The target is an excisionase from the Terrabacteria group, possibly a single domain of it.

Target sequence: MSIFVNDTLLTREEAAAKLAVSTQRVSALCSNHLLTTYTFGSRKILISLDSVNRYKQQNSKSGRAYAPLLAFATLFMLSGCEVSWINRQQKYRIEEYLQSITPQELVNRSKNRAKTMEYWCRKSRLVGLSKHLILSAATGNMHSQFQLIKTDKIEGYVSSNNLEDLINEFHLKDKEDGVDSSIINVKLRVIEDYKVFDFIRQNVSSRITEETRATSTKSFMPIAVCAADLAESLDVRERQAGLSKLSELLTKYNLTK

Starting nanobody sequence: QVQLQESGGGLVQAGGSLRLSCAASGGILSIAYMGWFRQAPGKEREFVAASRRLGPDTYYADSVRGRFTISRDNAKNTVYLEMNSLKPEDTAVYYCAALENAFLTVNVPGNYNFWGQGTQVTVSS

Modelled complex:
């Protein structure tokens, strides 16, 4: 009997690492048919990565999503950014958490960081609009860091205090204005609490000042925020790029700690 | 290309009031902040106040807080500086400036992309 596998196969140790459990626990999950296994030779057992991901997704529902400040703190710390709005105990707990989570768990735990709103904007206004946002992955040079095709679309963060002014100035239109989803080219991630936005803004401003002279005309979110934003996309390529980047960042983070 | 034109400067007695205006024209969609700087003879240019163009945010130097008020009229693409309780130390050339990045620090002159020609404010004792 030949076995054809369309999936990445893991050792028990690799599956245990991804699930943040002991190898004994992984063996129990295999024995209870909660993970898909393939047996090679007399004793080699390999585990379907797809089954590990499905199990983890199903069982990660018990985790409660972070409030916005902790969600951003976690993503900023994973990006290597200093985080000034949390205390030492919160920082320690986030450090522990980052040692044991999967990319999908991180996306799920950080999902309440902002509310997404989608719009159409005339192409001639997109450059101007970008100046008012902390930009995410769909914009600019971030495409190359994620190996994605450049588009004319803009995604970025804004305070709820500024949203109405942006809508009016740039004539943003949504589904209630009759805009079809196929022409949507703007995704605004709205931070409802201005104090949260102000902490994020100050951190982004400080980082820009340290990294570049004041000639930059665009501001970007840290890489893990951009990756989490992509991982929430309905586009499969964007979602996979975001999850892959988060996996890379988590691996790097844990090697240096 | 953004152009800035100041008006409203002049001579006033200490304790008096003056209102400066700055009208922006050109590619204004990219402007995130409009603000005011001033420069006295022999001194470096210093921040006075800034207003976010698309939102309520305002910023003031400590030396003018409570005496100066920045406001805007987006229909005219104009920012105003109302200066009350003027002191001789407020004597300077006042410059309007525009900043294209909403997330740079507003009190750093080097962050600003466009500058007006300046208007003289003189406060006599």
């Amino acid at each position: 009997m030949s076995i054809f596998v369309n999936d990445t196969l893991l050792t028990r140790e690799e599956a245990a690492a991804k699930l943040a459990v002991s190898t004994q626990r992984v063996s129990a999950l295999c024995s209870n048919h909660l993970l898909t296994t393939y047996t090679f030779g007399s004793r080699k057992i390999l585990i379907s990565l797809d089954s590990v991901n499905r199990y983890k997704q199903q069982n990660s529902k018990s985790g409660r999503a972070y409030a916005p400040l902790l969600a951003f703190a976690t993503l900023f710390m994973l990006s290597g950014c200093e985080v000034s709005w949390i205390n030492r105990q919160q920082k320690y707990r986030i450090e522990e958490y980052l040692q044991s989570i999967t990319p999908q768990e991180l996306v799920n735990r950080s999902k309440n960081r902002a509310k997404t709103m989608e719009y159409w904007c005339r192409k001639s206004r997109l450059v101007g609009l970008s100046k008012h946002l902390i930009l995410s992955a769909a914009t600019g040079n971030m495409h190359s860091q994620f190996q994605l095709i450049k588009t004319d679309k803009i995604e970025g963060y804004v305070s709820s205090n500024n949203l109405e002014d942006l809508i009016n100035e740039f004539h943003l239109k949504d589904k209630e204005d009759g805009v079809d989803s196929s022409i949507i080219n703007v995704k605004l991630r709205v931070i409802e609490d201005y104090k949260v936005f102000d902490f994020i803004r100050q951190n982004v401003s400080s980082r820009i000042t340290e990294e570049t002279r004041a000639t930059s005309t665009k501001s970007f979110m840290p890489i893990a925020v951009c990756a989490a934003d992509l991982a929430e996309s309905l586009d499969v390529r964007e979602r996979q790029a975001g999850l892959s980047k988060l996996s890379e960042l988590l691996t790097k983070y844990n090697l240096t700690k | 290309q953004v152009q800035l034109q100041e008006s409203g400067g002049g001579l006033v007695q200490a304790g008096g009031s003056l209102r400066l205006s700055c009208a922006a024209s050109g590619g204004i969609l990219s402007i995130a902040y409009m603000g005011w700087f001033r420069q006295a003879p022999g001194k470096e240019r210093e921040f006075v106040a800034a207003s976010r163009r698309l939102g309520p945010d305002t910023y003031y130097a400590d030396s003018v807080r409570g005496r100066f008020t920045i406001s805007r009229d987006n229909a005219k693409n104009t920012v105003y500086l109302e200066m009350n309780s003027l002191k001789p130390e407020d004597t300077a050339v006042y410059y309007c400036a525009a900043l294209e990045n909403a997330f740079l620090t507003v009190n750093v002159p080097g962050n600003y992309n466009f500058w007006g020609q300046g208007t003289q404010v003189t406060v006599s004792s």

Every structure and binding outcome here comes from computational prediction, not measurement.

## Position 32

Problem: What does valine in place of Ala32 do in the binder's CDR1?

Solution: Predicted affinity increases. Alanine only grazes target His132, whereas valine rests against both it and Lys131, probably filling spare room. Binder Arg52 and Asp57 gain hydrogen bonds, though Phe103 loses a contact. This variant becomes the parent sequence.

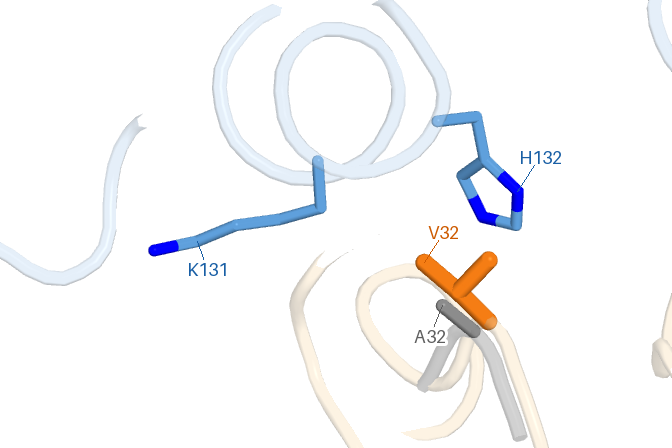
Valine (orange) in place of Ala32 (gray), with target Lys131 and His132 (blue). Dashes in these pictures mark polar contacts in a single prediction; only those that persist from model to model count as bonds in the text.

## Position 31

Problem: Next door, how does phenylalanine in place of Ile31 fare?

Solution: It is predicted to be severely damaging. Isoleucine hardly reaches target His132, yet the variant cannot be placed reliably on the target. So faint a contact does not explain the loss.

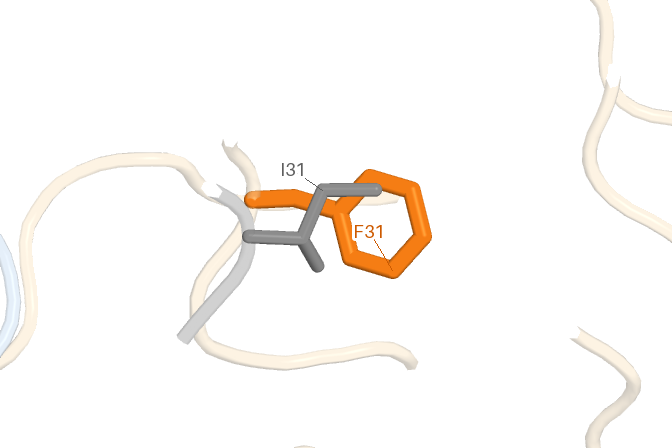
Phenylalanine in place of Ile31, with no target residue near enough to draw.

## Position 101

Problem: In CDR3, what follows from isoleucine in place of Asn101?

Solution: Predicted affinity decreases sharply. Asparagine hydrogen-bonds to the backbone of target Thr217, while isoleucine can only lean against that residue. The bond apparently outweighs contacts gained elsewhere.

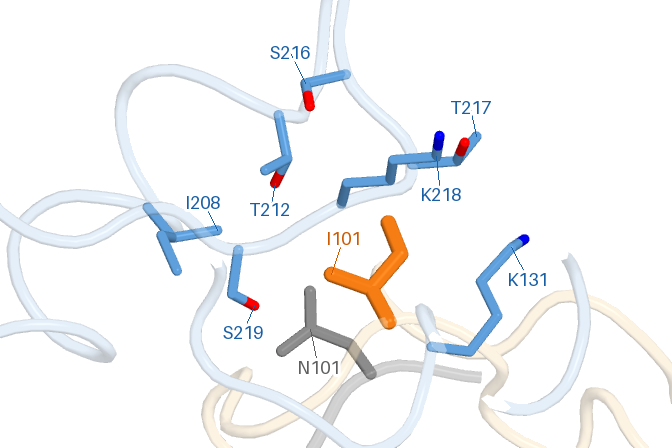
Isoleucine in place of Asn101, with target residues including Thr217 and Ser219.

## Position 33

Problem: What about glutamine in place of Tyr33 in CDR1?

Solution: The variant underperforms badly in silico. Tyrosine brushes target Arg201, and glutamine holds no steady contact. The harm may be indirect: binder Arg52 and Asp57 lose hydrogen bonds, and Arg52 now lies near the like charge of target Arg201.

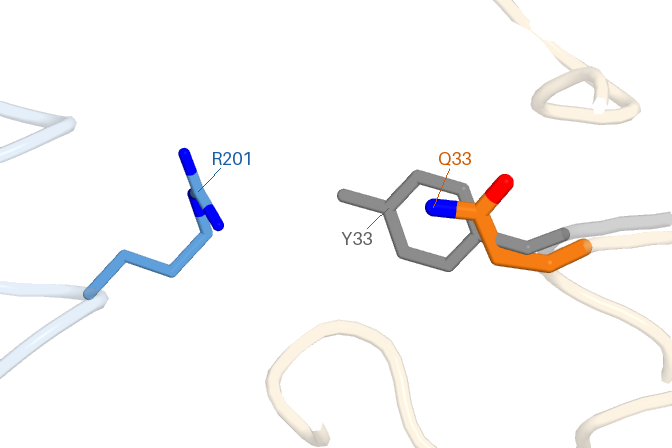
Glutamine in place of Tyr33, with target Arg201.

## Position 100

Problem: Glutamine in place of Glu100 removes a charge from CDR3. With what result?

Solution: The swap is expected to reduce affinity greatly. Glutamate lightly touches target Lys131, and the variant has no dependable binding orientation. Attraction between those opposite charges may matter even without close contact.

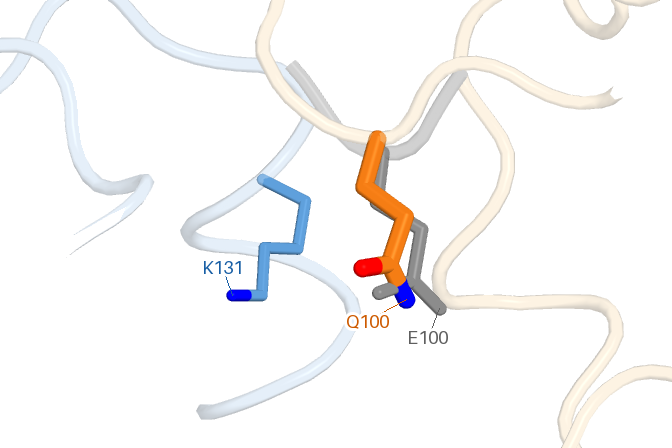
Glutamine in place of Glu100, laid onto the parent's pose, with target Lys131.

## Position 54

Problem: How does an isomer compare in CDR2, with isoleucine in place of Leu54?

Solution: It is predicted to be very harmful. Isoleucine keeps leucine's contacts with target His132, Asp165 and Glu169 and adds Leu166, but the backbone hydrogen bond to target Asn162 disappears. Branching nearer the main chain may shift the loop.

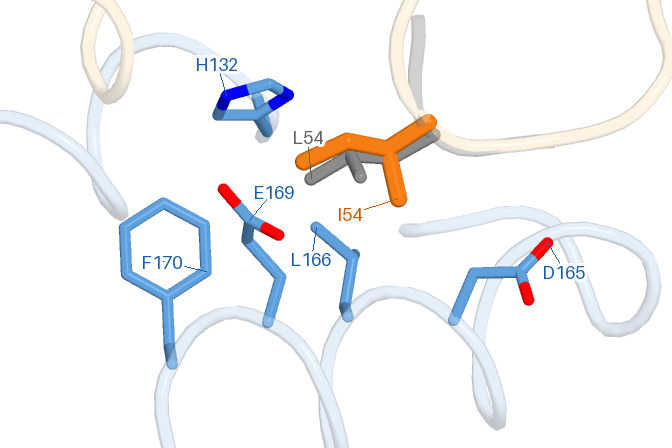
Isoleucine in place of Leu54, with target His132, Asp165, Leu166, Glu169 and Phe170.

## Position 104

Problem: What happens with arginine in place of Leu104 in CDR3?

Solution: Predicted affinity decreases. Leucine skims target Arg201, Ser205 and Ile208. Arginine makes hydrogen bonds with target Arg201 and Thr212 but lies against Arg213, where repulsion between positive charges plausibly costs more than the bonds return.

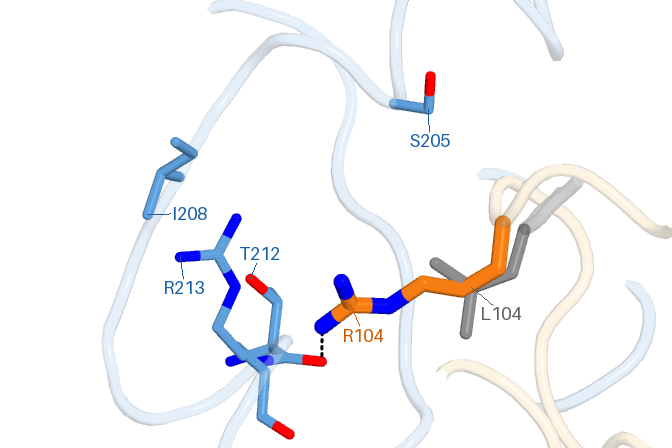
Arginine in place of Leu104, with target Ser205, Ile208, Thr212 and Arg213.

## Position 55

Problem: Suppose CDR2 carries phenylalanine in place of Gly55. What then?

Solution: The swap is predicted to be highly damaging. The ring meets target Asn162, Asp165 and Leu166, but glycine's backbone hydrogen bond to Asp165 goes, as do bonds from binder Leu29 and Arg52 to target His132. Glycine's small size probably allows a close approach.

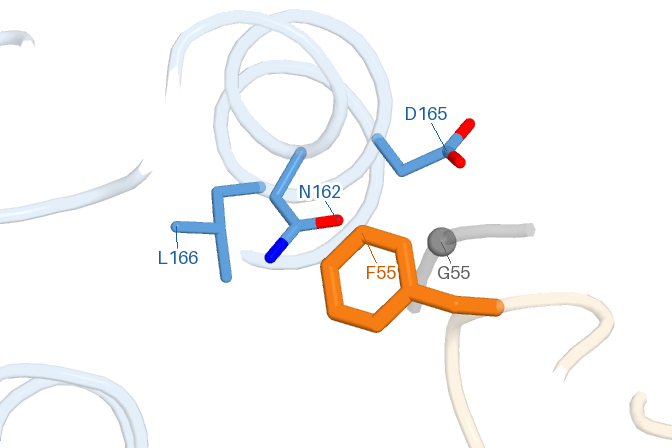
Phenylalanine in place of Gly55, with target Asn162, Asp165 and Leu166.

## Position 52

Problem: Aspartate in place of Arg52 reverses a CDR2 charge. How does the model respond?

Solution: Predicted affinity decreases steeply. Arginine bonds to the backbone of target His132 and lies along Asn162. Aspartate bonds only to Asn162, while binder Asp57 loses its own bond there. Shorter reach or reversed charge could be responsible.

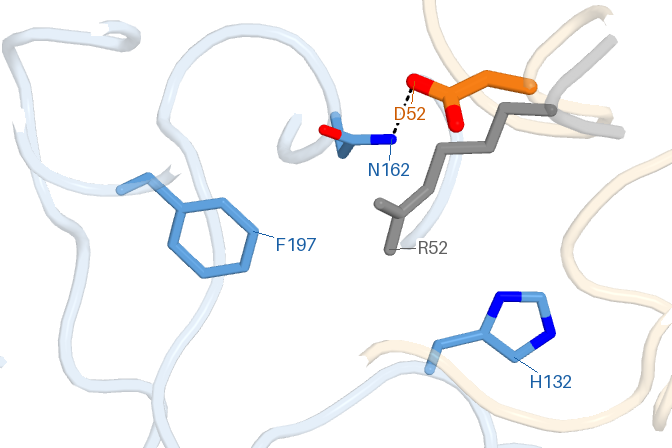
Aspartate in place of Arg52, with target His132, Asn162 and Phe197.

## Position 30

Problem: In CDR1, what comes of tyrosine in place of Ser30?

Solution: It is predicted to be advantageous. Serine makes only glancing contact with target Gly128, Lys131 and His132. Tyrosine settles against Val127, Gly128 and Lys131 on the target's helix, where glycine presumably leaves room for a ring. Binder Phe103 also gains contact with target Ile208. The swap joins the parent sequence.

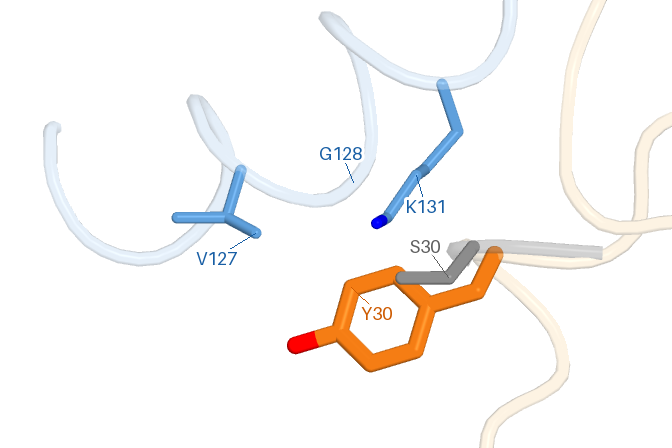
Tyrosine in place of Ser30, with target Val127, Gly128 and Lys131.

## Position 30 again

Problem: And arginine in place of the new Tyr30?

Solution: This variant underperforms by a wide margin in silico. Tyrosine covers target Val127, Gly128 and Lys131, but with arginine no convincing complex emerges. Losing the ring and bringing a positive charge toward that lysine may both contribute.

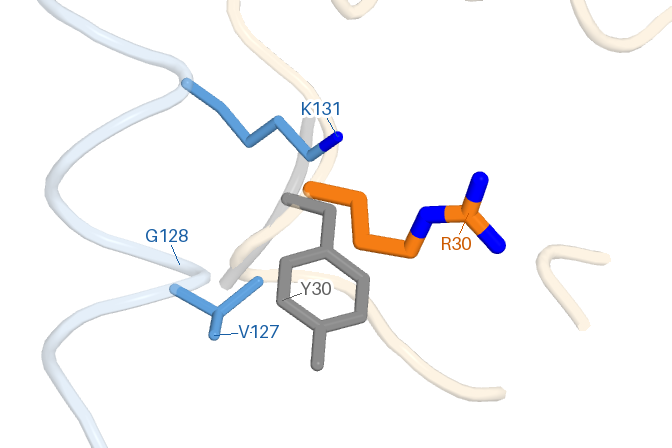
Arginine in place of Tyr30, laid onto the parent's pose, with target Val127, Gly128 and Lys131.

## Position 29

Problem: What is the effect of isoleucine in place of Leu29 in CDR1?

Solution: The swap is expected to reduce affinity. Both residues touch target Phe170, but isoleucine trades Glu169 for Gly128 and adds a backbone hydrogen bond to His132. Binder Tyr59 loses its bond to target Arg201. These mixed changes offer no clear cause.

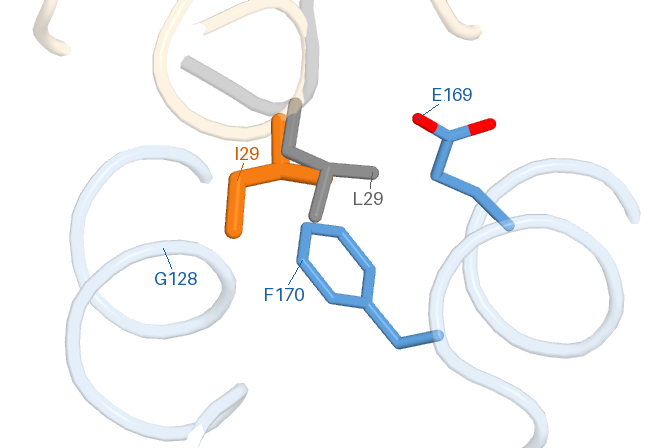
Isoleucine in place of Leu29, with target Gly128, Glu169 and Phe170.

## Position 54 again

Problem: How does CDR2 take to phenylalanine in place of Leu54?

Solution: Predicted affinity decreases greatly. The ring adds target Leu166 and Phe170 to leucine's contacts but, like isoleucine, loses the backbone bond to target Asn162. Binder Arg53 also loses its salt bridge to target Glu169. New contacts elsewhere apparently cannot compensate.

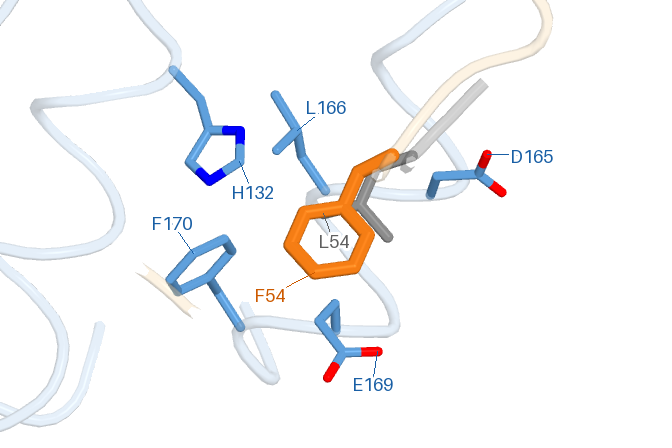
Phenylalanine in place of Leu54, with target His132, Asp165, Leu166, Glu169 and Phe170.

## Position 102

Problem: What does leucine in place of Ala102 do in CDR3?

Solution: It outperforms the parent sequence in silico and is carried forward. Alanine touches target His132 and Leu133 and shares a backbone hydrogen bond with Lys131. Leucine keeps Leu133 and engages target Arg201 through packing and a backbone bond. Binder Arg72 gains a salt bridge to target Asp165, while binder Arg52 and Tyr59 lose hydrogen bonds. Burying more nonpolar surface may tip the balance.

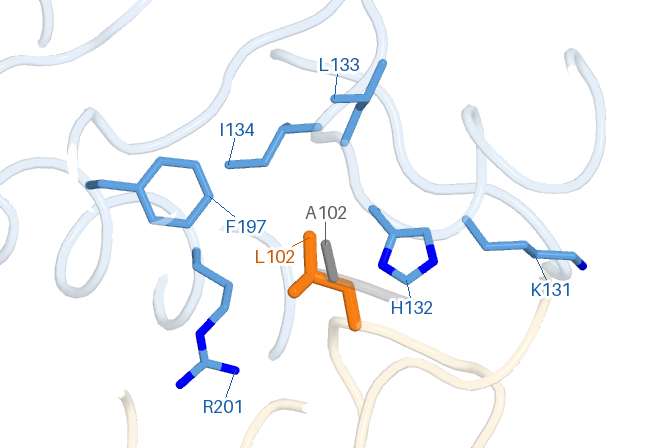
Leucine in place of Ala102, with target residues including Lys131, His132, Leu133 and Arg201.

## Back to position 54

Problem: What if CDR2 has arginine in place of Leu54?

Solution: The swap is predicted to be severely harmful. Leucine nestles among target His132, Asp165, Leu166 and Glu169, whereas the variant's placement is uncertain. Despite the two acidic neighbours, this site seems to prefer leucine's shape to a complementary charge.

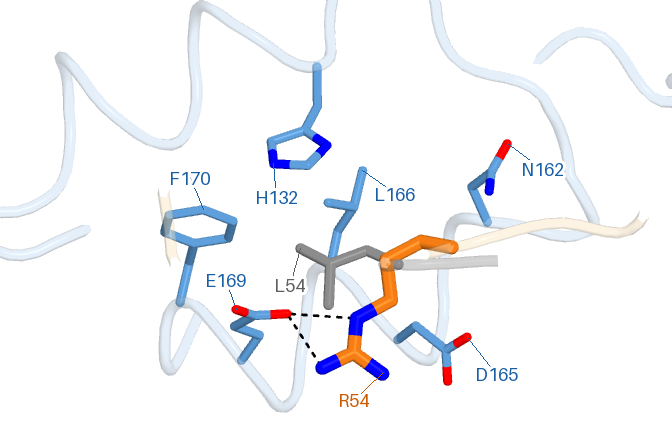
Arginine in place of Leu54, with target residues including His132, Asp165, Leu166 and Glu169.

## Position 103

Problem: How does methionine in place of Phe103 fare in CDR3?

Solution: Predicted affinity decreases. Methionine preserves phenylalanine's contacts with target Ile134, Arg201, Val204, Ser205 and Ser219 but misses Ile208. A flexible chain probably fills this site less fully than a ring.

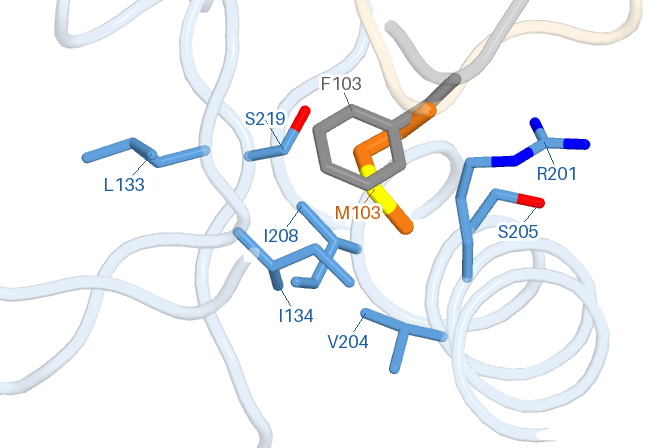
Methionine in place of Phe103, with target residues including Ile134, Val204 and Ile208.

## Position 103 again

Problem: Tyrosine in place of Phe103 adds one hydroxyl. What follows?

Solution: It is predicted to be damaging. Tyrosine gains a hydrogen bond to the backbone of target Ser219 but gives up Ile134, Arg201 and Val204. Satisfying the hydroxyl may draw the ring out of its nonpolar seat.

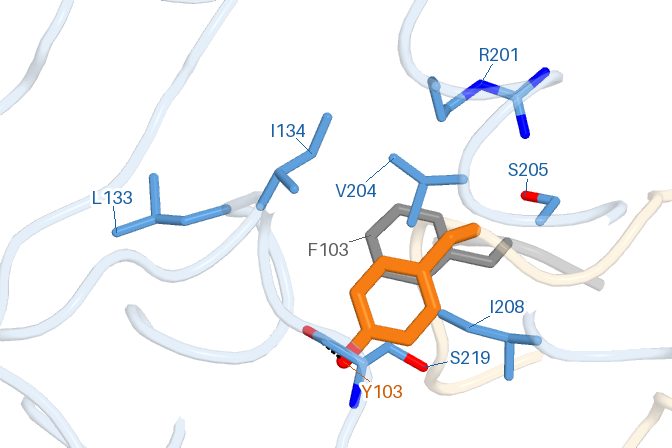
Tyrosine in place of Phe103, with target residues including Ile134, Arg201, Val204 and Ser219.

## What the target wants

The best design carries Tyr30, Val32 and Leu102, and far outperforms the starting nanobody in silico, with a confidently modelled interface.

Final sequence: QVQLQESGGGLVQAGGSLRLSCAASGGILYIVYMGWFRQAPGKEREFVAASRRLGPDTYYADSVRGRFTISRDNAKNTVYLEMNSLKPEDTAVYYCAALENLFLTVNVPGNYNFWGQGTQVTVSS

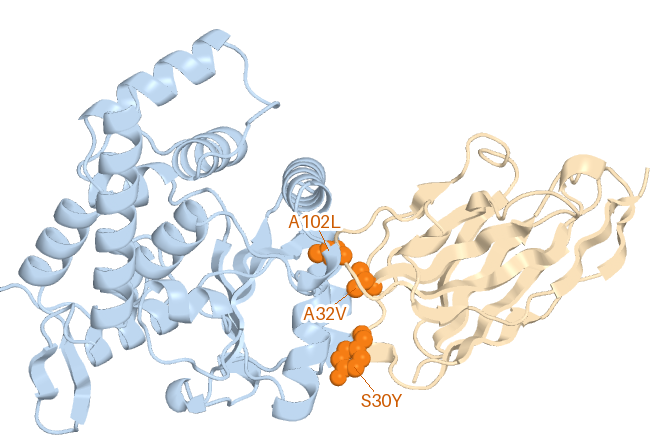
The final complex, with the target pale blue, the binder pale orange and the changed side chains as orange spheres.

The predictions favor larger, uncharged side chains at three initially small binder positions: tyrosine at 30 and valine at 32 against the target helix around Lys131, and leucine at 102 against target Leu133 and Arg201. Beside that leucine, they prefer phenylalanine at 103, spanning target Ile134, Val204 and Ile208.

They also favor keeping CDR2 intact. Binder Arg52 and the Leu54 backbone bond to target Asn162, binder Gly55 bonds to target Asp165, and binder Arg53 and framework Arg72 pair with target Glu169 and Asp165, respectively.

The changes to avoid, by these predictions, are reshaping Leu29 or Leu54, adding bulk at 55, reversing the charge at 52, and placing arginine near the target's positive charges at binder position 30 or 104. Binder Ile31, Tyr33, Glu100 and Asn101 are also best retained: the one swap tried at each carries a large predicted cost, so sparse contact does not mean a position is free to change.